# Mutating a minibinder against GcvH

The target was the glycine cleavage system protein GcvH from Aliiroseovarius sp.

Target sequence: MTTYYSEEHEWITVEGDTATLGITQHAADQLGEIVFVEQRDQGDEFEKGEEIGVIESVKAASEIYAPLDCEVIEVNGTLEETPGALNESPEGDAWIYKIKLNDLSQLDDLMDLDGYKALIG

Starting binder sequence: SPPVKSEKDLLWVYLDLMKAILADVERKNPGNSKRENNAAARYVLRLIINDDEFKEVIELYRYGRISERELRRRVRRIQERIEAEVDQ

This is the structural model for those sequences.
Amino acid sequence: MTTYYSEEHEWITVEGDTATLGITQHAADQLGEIVFVEQRDQGDEFEKGEEIGVIESVKAASEIYAPLDCEVIEVNGTLEETPGALNESPEGDAWIYKIKLNDLSQLDDLMDLDGYKALIG
Amino acid sequence: SPPVKSEKDLLWVYLDLMKAILADVERKNPGNSKRENNAAARYVLRLIINDDEFKEVIELYRYGRISERELRRRVRRIQERIEAEVDQ
């Protein structure tokens, strides 16, 4: 399993042609207290860069973007009742989607943890 | 005197408010998709959070000037006002 990061503060942990997707702890911290997560449906397909969800906090809203071409295979249903889990464990229990990857070569455009740390400074 | 409430202590207010807005939007729009209802509810939530009366009521509650019962009453009234404005 390998974890990749986007410039839009999403992470994916890849195993084969599937991955788990969420937002980074940095993104969750910048948003503050999260009160609602708008999630798409199982079976929905997206191109890289397309909006795949929205997170509302007391301070702001932030779009979630598809880091690569994908299909949603599972939605984390607990975020509907407990959106604050994204503040506590955004890179663990509060994953947002499980996705199917359509083009694994697109991983070459994403960064590893060291690259992401350099981005957020 | 009652202790000052933290932002985390106030989180339930926002969560309850969002649930209440969603319920109202869903009831008023039985033909809408879930995504359409979510978008409408998010818009209403943002209007309420930025409303001056709401900000005052939250501060009163934060500093223990009003009870939870009074907070719920005033927030519901604000919500109804703003939802009516959105509905025209």

Every structure and change in binding described here was computed, not measured.

## V13->P, D24->H and I49->V

Binder V13 and D24, in helix 1, had no steady target contact, while I49, in helix 2, grazed target V58. When assessed, the mutant was predicted to fall far short of the running best, the starting design. It could not be placed reliably on the target. Proline, which lacks a backbone NH, may have disturbed helix 1.

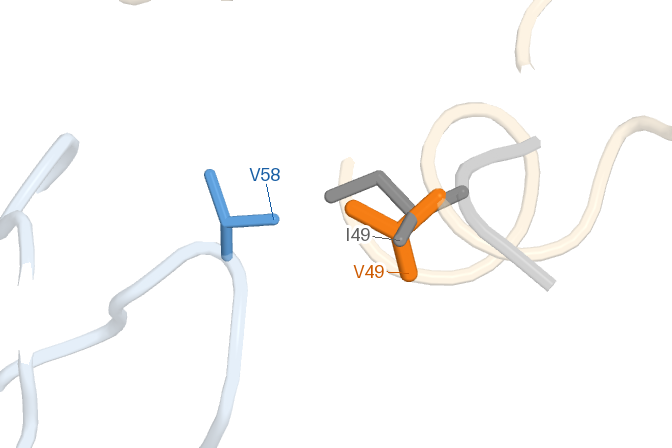
Binder I49->V beside target V58, with the old side chain gray, the new one orange and target residues blue. Only one of the repeated predictions is pictured each time, with dashes for its possible hydrogen bonds; only those that persist from model to model count as bonds in the text.

## L11->V and M18->F

In helix 1, binder L11 brushed target E33, I34 and V35, and M18 packed against target F36. For this mutant, predicted affinity declined. No reliable pose emerged, but a rigid ring may have fitted less well than flexible methionine.

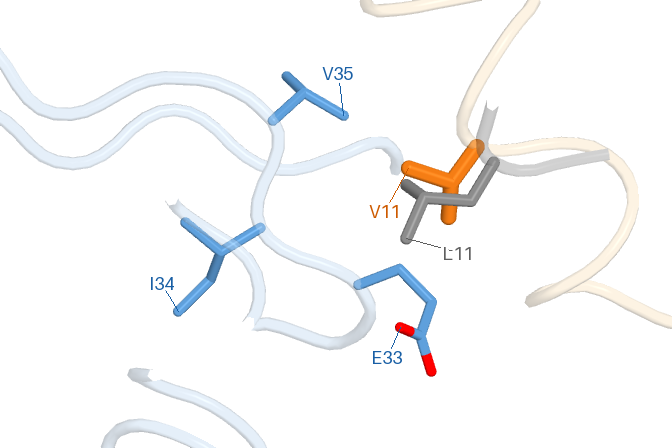
Binder L11->V near target E33, I34 and V35.

## R35->K, R42->E and L45->Y

In helix 2, binder R35 formed a salt bridge with target E38 and lay against the like-charged target R40. Binder R42 bridged target E38 and E56 and touched F36 and V54, while binder L45 skimmed target V35. Together, the mutations greatly hindered predicted binding. The pose became uncertain, plausibly because E42 put a negative charge between two target glutamates.

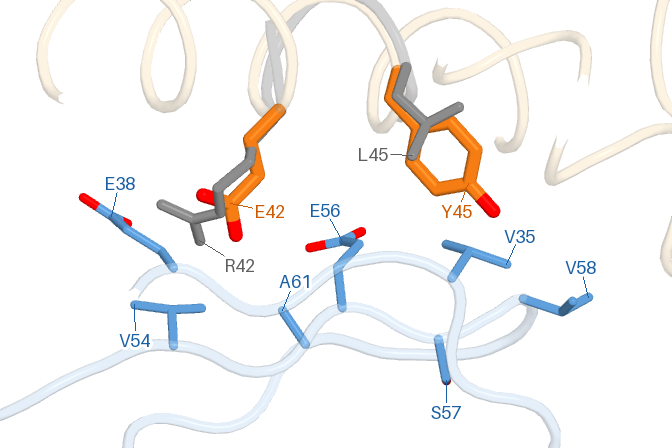
Binder R42->E and L45->Y with target V35, E38, V54, E56, S57, V58 and A61.

## K19->E and N38->F

Binder K19, in helix 1, had no lasting contact, and N38, in helix 2, rested against target F36 and E38. Next to the running best, the mutant was predicted to bind much worse. With no dependable pose, the cause was unclear, although added negative charge could suit this acidic target poorly.

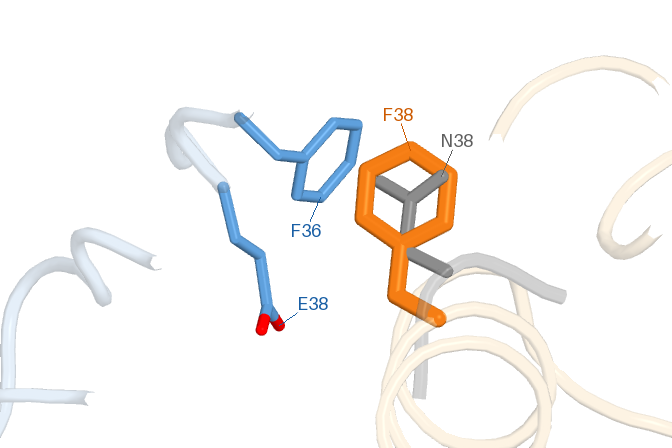
Binder N38->F beside target F36 and E38.

## L11->V and L15->I

Binder L11 only grazed target E33, I34 and V35, whereas L15, a turn along helix 1, packed against target V35 and P83. On assessment, the mutant outperformed the running best in the prediction, and both mutations were carried forward. V11 settled against target E33, and I15 kept leucine's partners. These beta-branched side chains perhaps fitted the surface more snugly. The gain also made M18->F the likelier culprit in the earlier pairing with L11->V.

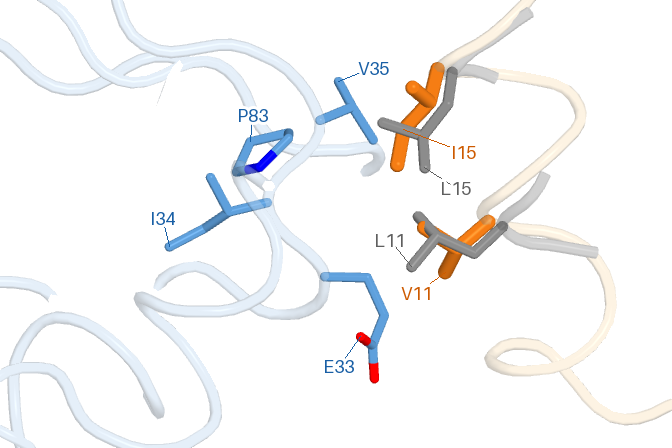
Binder L15->I and L11->V with target E33, I34, V35 and P83.

## V13->P, I15->Y and V57->A

Binder I15 lay against target V35 and P83, while V13 and helix 3's V57 had no steady contacts. The mutant's computed affinity fell. Y15 hydrogen-bonded to the backbone of target E81 and still touched P83, but left V35. That lost nonpolar packing, or the proline in helix 1, may have outweighed the new bond.

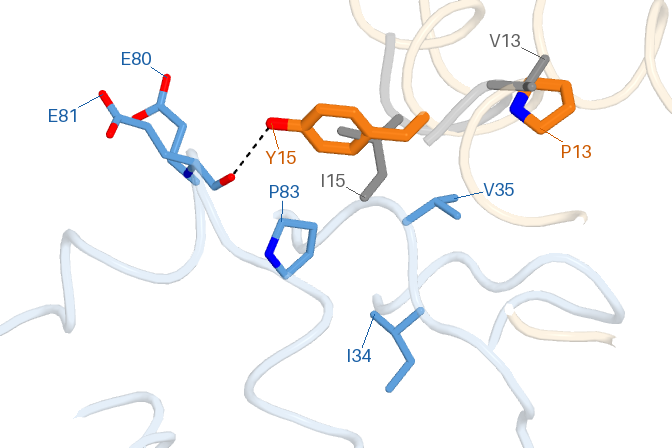
Binder I15->Y and V13->P with target I34, V35, E80, E81 and P83.

## I21->V and R62->K

Neither binder I21, in helix 1, nor R62, in helix 3, engaged the target. For this binder, the pair was roughly neutral for predicted binding and was not kept. Both conservative replacements stayed out of contact. A salt bridge appeared between binder K34 and target D41, without evident benefit.

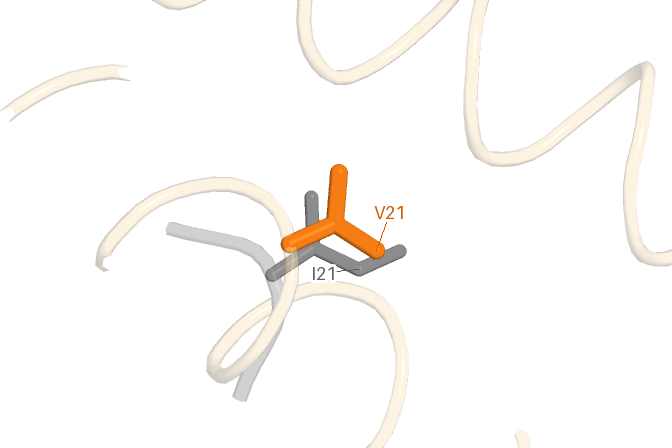
Binder I21->V, with no target residue close enough to draw.

## S6->T and I15->E

Binder S6 sat in a loop without steady target contact, and I15 covered target V35 and P83. Compared with the running best, the mutant was expected to bind far worse. T6 made no contact, while E15 retained V35 but lost P83. Placing a carboxylate on this nonpolar patch probably cost water contacts that nothing replaced.

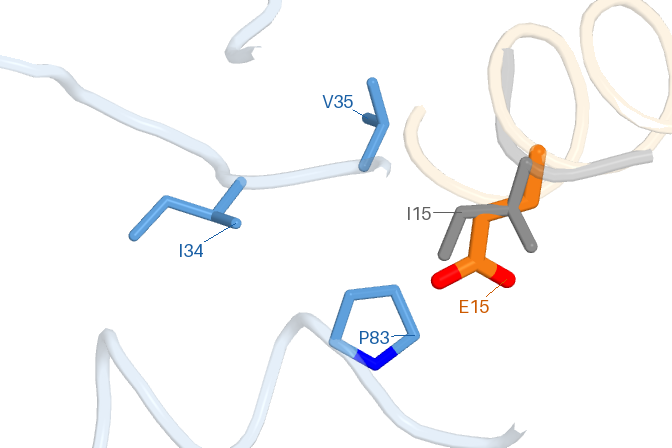
Binder I15->E near target I34, V35 and P83.

## M18->L and K19->D

Binder M18 leaned on target F36, and K19 now lightly touched target E80 and E81. Once assessed, the mutant was predicted to underperform the running best by a wide margin. L18 still met F36, but D19 had no steady contact. Binder Y14, I15 and N38 also lost packing against target V35, P83 and E38, respectively. Repulsion between aspartate and the target glutamates, or leucine's different shape, may have shifted the binder.

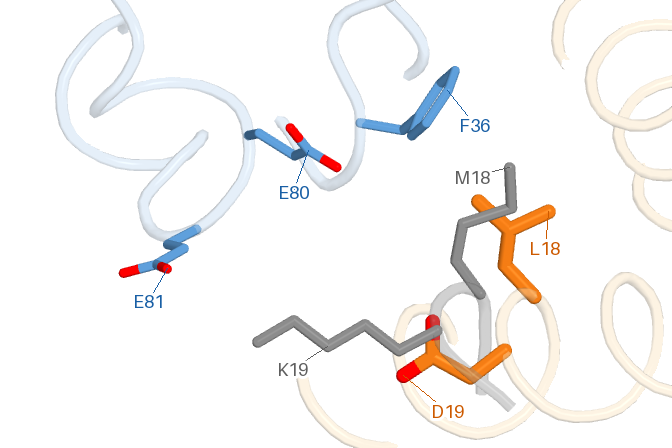
Binder M18->L and K19->D with target F36, E80 and E81.

## S6->T, I15->E and E26->K

Of these binder residues, only I15 had steady contacts, with target V35 and P83; E26 lay further along helix 1. For this mutant, modelled affinity dropped sharply. E15 again lost P83, and neither T6 nor K26 found a partner. The added lysine did not offset the likely cost of charge at position 15.

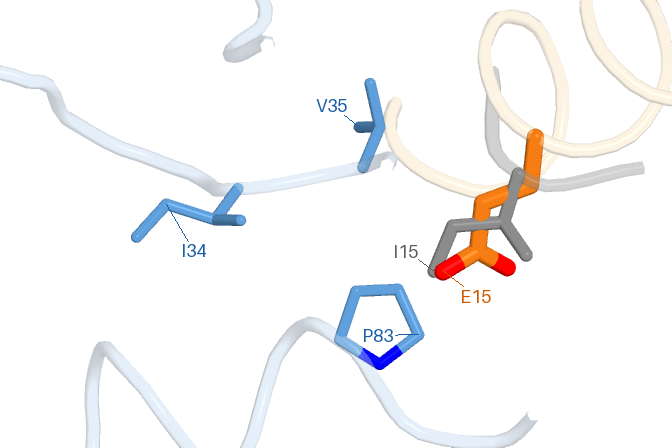
Binder I15->E alongside target I34, V35 and P83.

## V11->A, K19->R and I49->E

Binder V11 packed against target E33, K19 brushed target E80 and E81, and I49 grazed target V58. In combination, the mutations strongly hindered computed binding. A11 only skimmed target E33, V35 and V58, and E49 sat near the like-charged target E56. Binder R42 lost its packing on target F36, and R46 its hydrogen bond to the target S57 backbone.

There were gains: R19 hydrogen-bonded to the target E81 backbone, binder E7 touched target E33, and binder K34 bridged target D41. Looser packing and repulsion apparently counted for more.

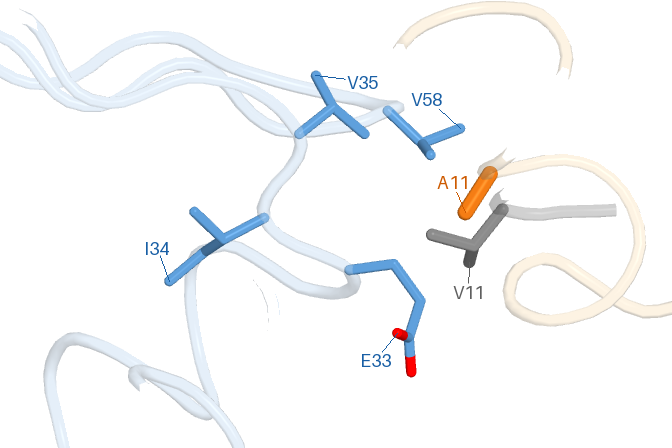
Binder V11->A with target E33, I34, V35 and V58.

## N37->Y and A41->G

Binder N37 and A41, a turn apart in helix 2, made no steady target contacts. Beside the running best, the mutant was predicted to bind better, and both mutations were adopted. Y37 packed against target F36 and E80 and hydrogen-bonded to E80, while G41 just touched F36. Tyrosine offered a ring for the aromatic neighbor and a hydroxyl for the acidic one, and glycine may have made room.

The pose also adjusted. Binder K19, L22 and K34 gained packing on target E81, F36 and D41, respectively. Binder N38 and R42 left target F36, and binder R35 moved clear of target R40's positive charge.

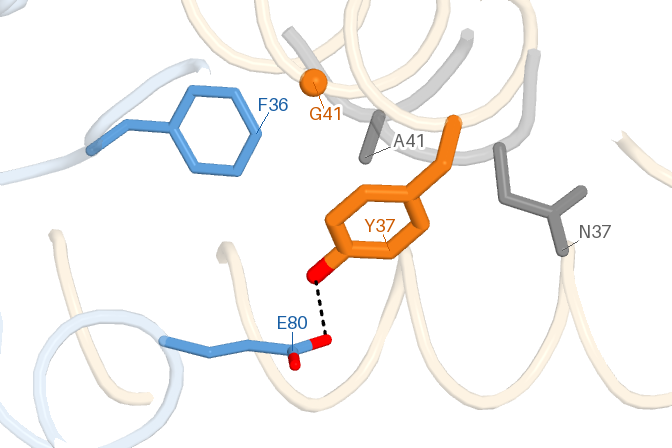
Binder N37->Y and A41->G with target F36 and E80, the old binder laid onto the new pose.

## Y37->F and N38->D

Binder Y37 contacted target F36 and E80, while N38 touched target E38 and hydrogen-bonded to the target Q39 backbone. When assessed, the mutant fell far below the running best in predicted binding. F37 kept F36 but lost E80. D38 lost the backbone bond and pressed its charge against target E38, on which binder R42 now also packed. Both mutations removed hydrogen-bond donors, and either could have driven the loss.

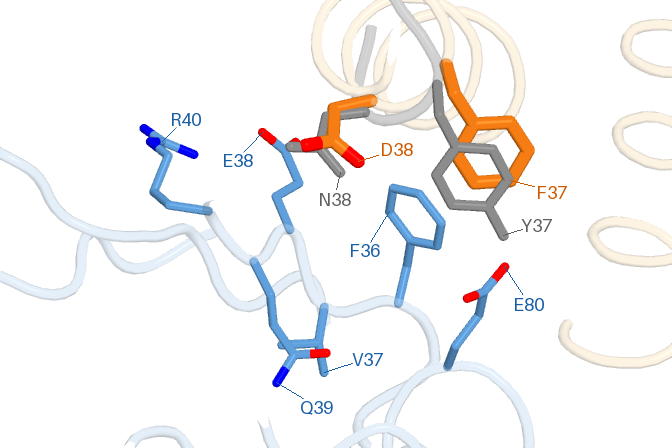
Binder N38->D and Y37->F with target F36, V37, E38, Q39, R40 and E80.

## K34->L and R42->S

In helix 2, binder K34 lay against target Q39 and D41, and R42 formed a salt bridge with target E38. This mutant's predicted affinity declined steeply. No trustworthy pose was found. Removing two positive charges facing acidic residues probably weakened the attraction.

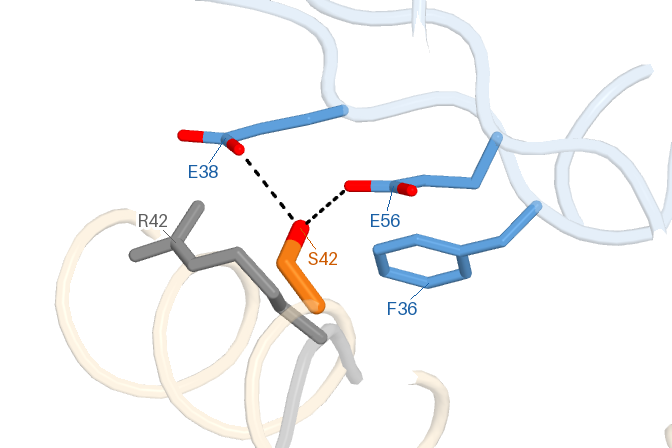
Binder R42->S near target F36, E38 and E56.

## D9->E and D24->H

Binder D9 and D24, both in helix 1, lacked steady target contacts. For this binder, the pair helped predicted binding and joined the running best. Neither new residue engaged the target, so contacts did not explain the gain. Glutamate generally suits helices better than aspartate, and histidine removed a negative charge, either of which might have contributed.

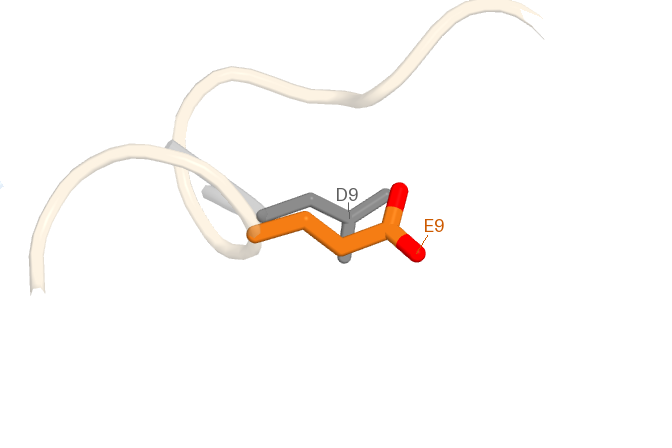
Binder D9->E, with no target residue near enough to show.

## Y14->L and M18->N

In helix 1, binder Y14 packed against target V58, and M18 against target F36. Relative to the running best, the mutant was modelled to bind far worse. L14 touched target V35 instead of V58, and N18 hardly reached F36. The shorter side chains, one of them polar, likely left this hydrophobic surface poorly covered.

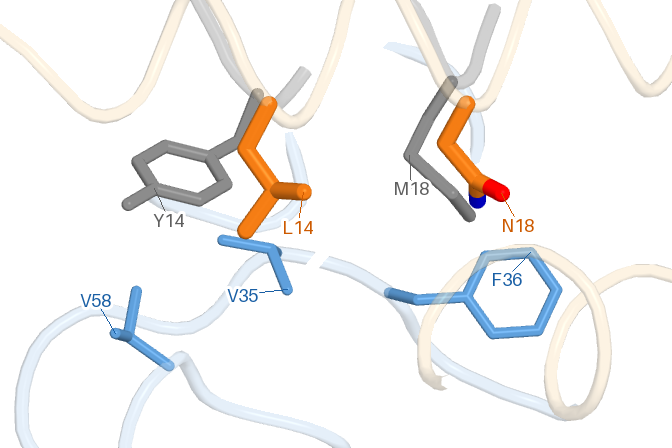
Binder Y14->L and M18->N with target V35, F36 and V58.

## K8->E, R42->E and R46->K

Binder K8, in helix 1, touched target E33 and formed a salt bridge with target E88. Binder R42 and R46 bridged target E38 and E56, respectively. On assessment, the mutant was predicted to trail the running best badly. E8 now faced target E33 and E88, E42 faced target E38 and E56, and K46 had no steady partner. Trading salt bridges for repulsion was the likely cause.

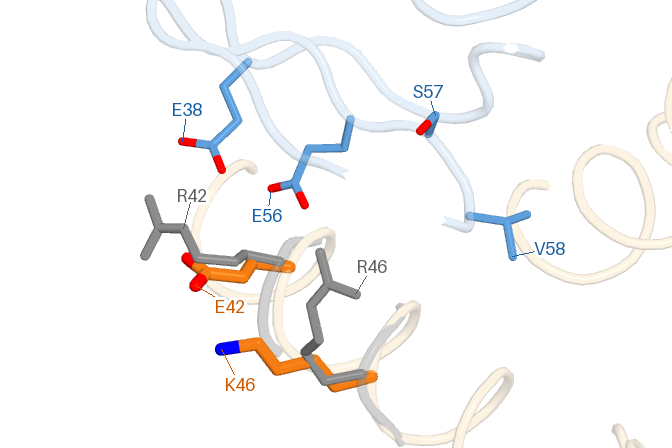
Binder R42->E and R46->K with target E38, E56, S57 and V58.

## S6->T, Y43->R and I78->V

Binder S6 in its loop, Y43 in helix 2 and I78 in helix 4 had no steady target contacts. For this mutant, computed affinity improved, and all three mutations were kept. None made a steady contact, leaving the gain unexplained, though arginine's charge may have helped from a distance. The presence of S6->T here further implicated I15->E in the earlier losses.

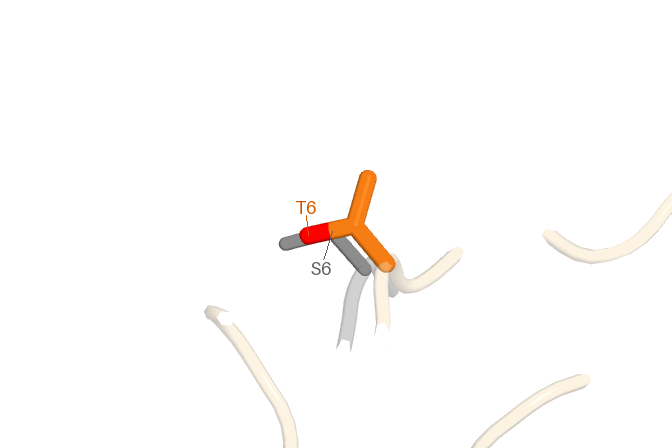
Binder S6->T, with no target residue within drawing range.

## What the predictions favor against GcvH

That last mutant was the best overall. It had a confidently modelled interface and was predicted to bind far better than the starting design.

Final binder sequence: SPPVKTEKELVWVYIDLMKAILAHVERKNPGNSKREYNAAGRRVLRLIINDDEFKEVIELYRYGRISERELRRRVRRVQERIEAEVDQ

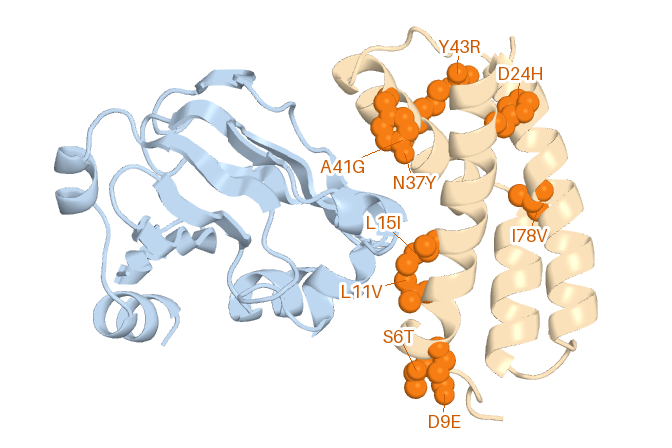
The final complex, with the target pale blue, the binder pale orange and side chains differing from the start as orange spheres.

The predictions favor nonpolar packing at the center of the site. Binder M18, L22 and Y37 covered target F36, binder I15 met target V35 and P83, binder L45 also met V35, and binder Y14 reached target V58. Valine suited binder position 11, against target E33. At position 37 they favor tyrosine, whose hydroxyl could also bond to target E80, together with glycine at 41.

Around that center, they favor positive charges and hydrogen-bond donors. Binder K8, K19 and R42 formed salt bridges with target E88, E81 and E38, respectively. Binder K34 lay against target Q39 and D41, and binder N38 bonded to the target Q39 backbone.

They disfavor acidic residues at binder positions 8, 15, 19, 38, 42 and 49, proline at 13, and replacement of Y14 or M18. Because mutations always came in groups, each of these single-position preferences remains an inference.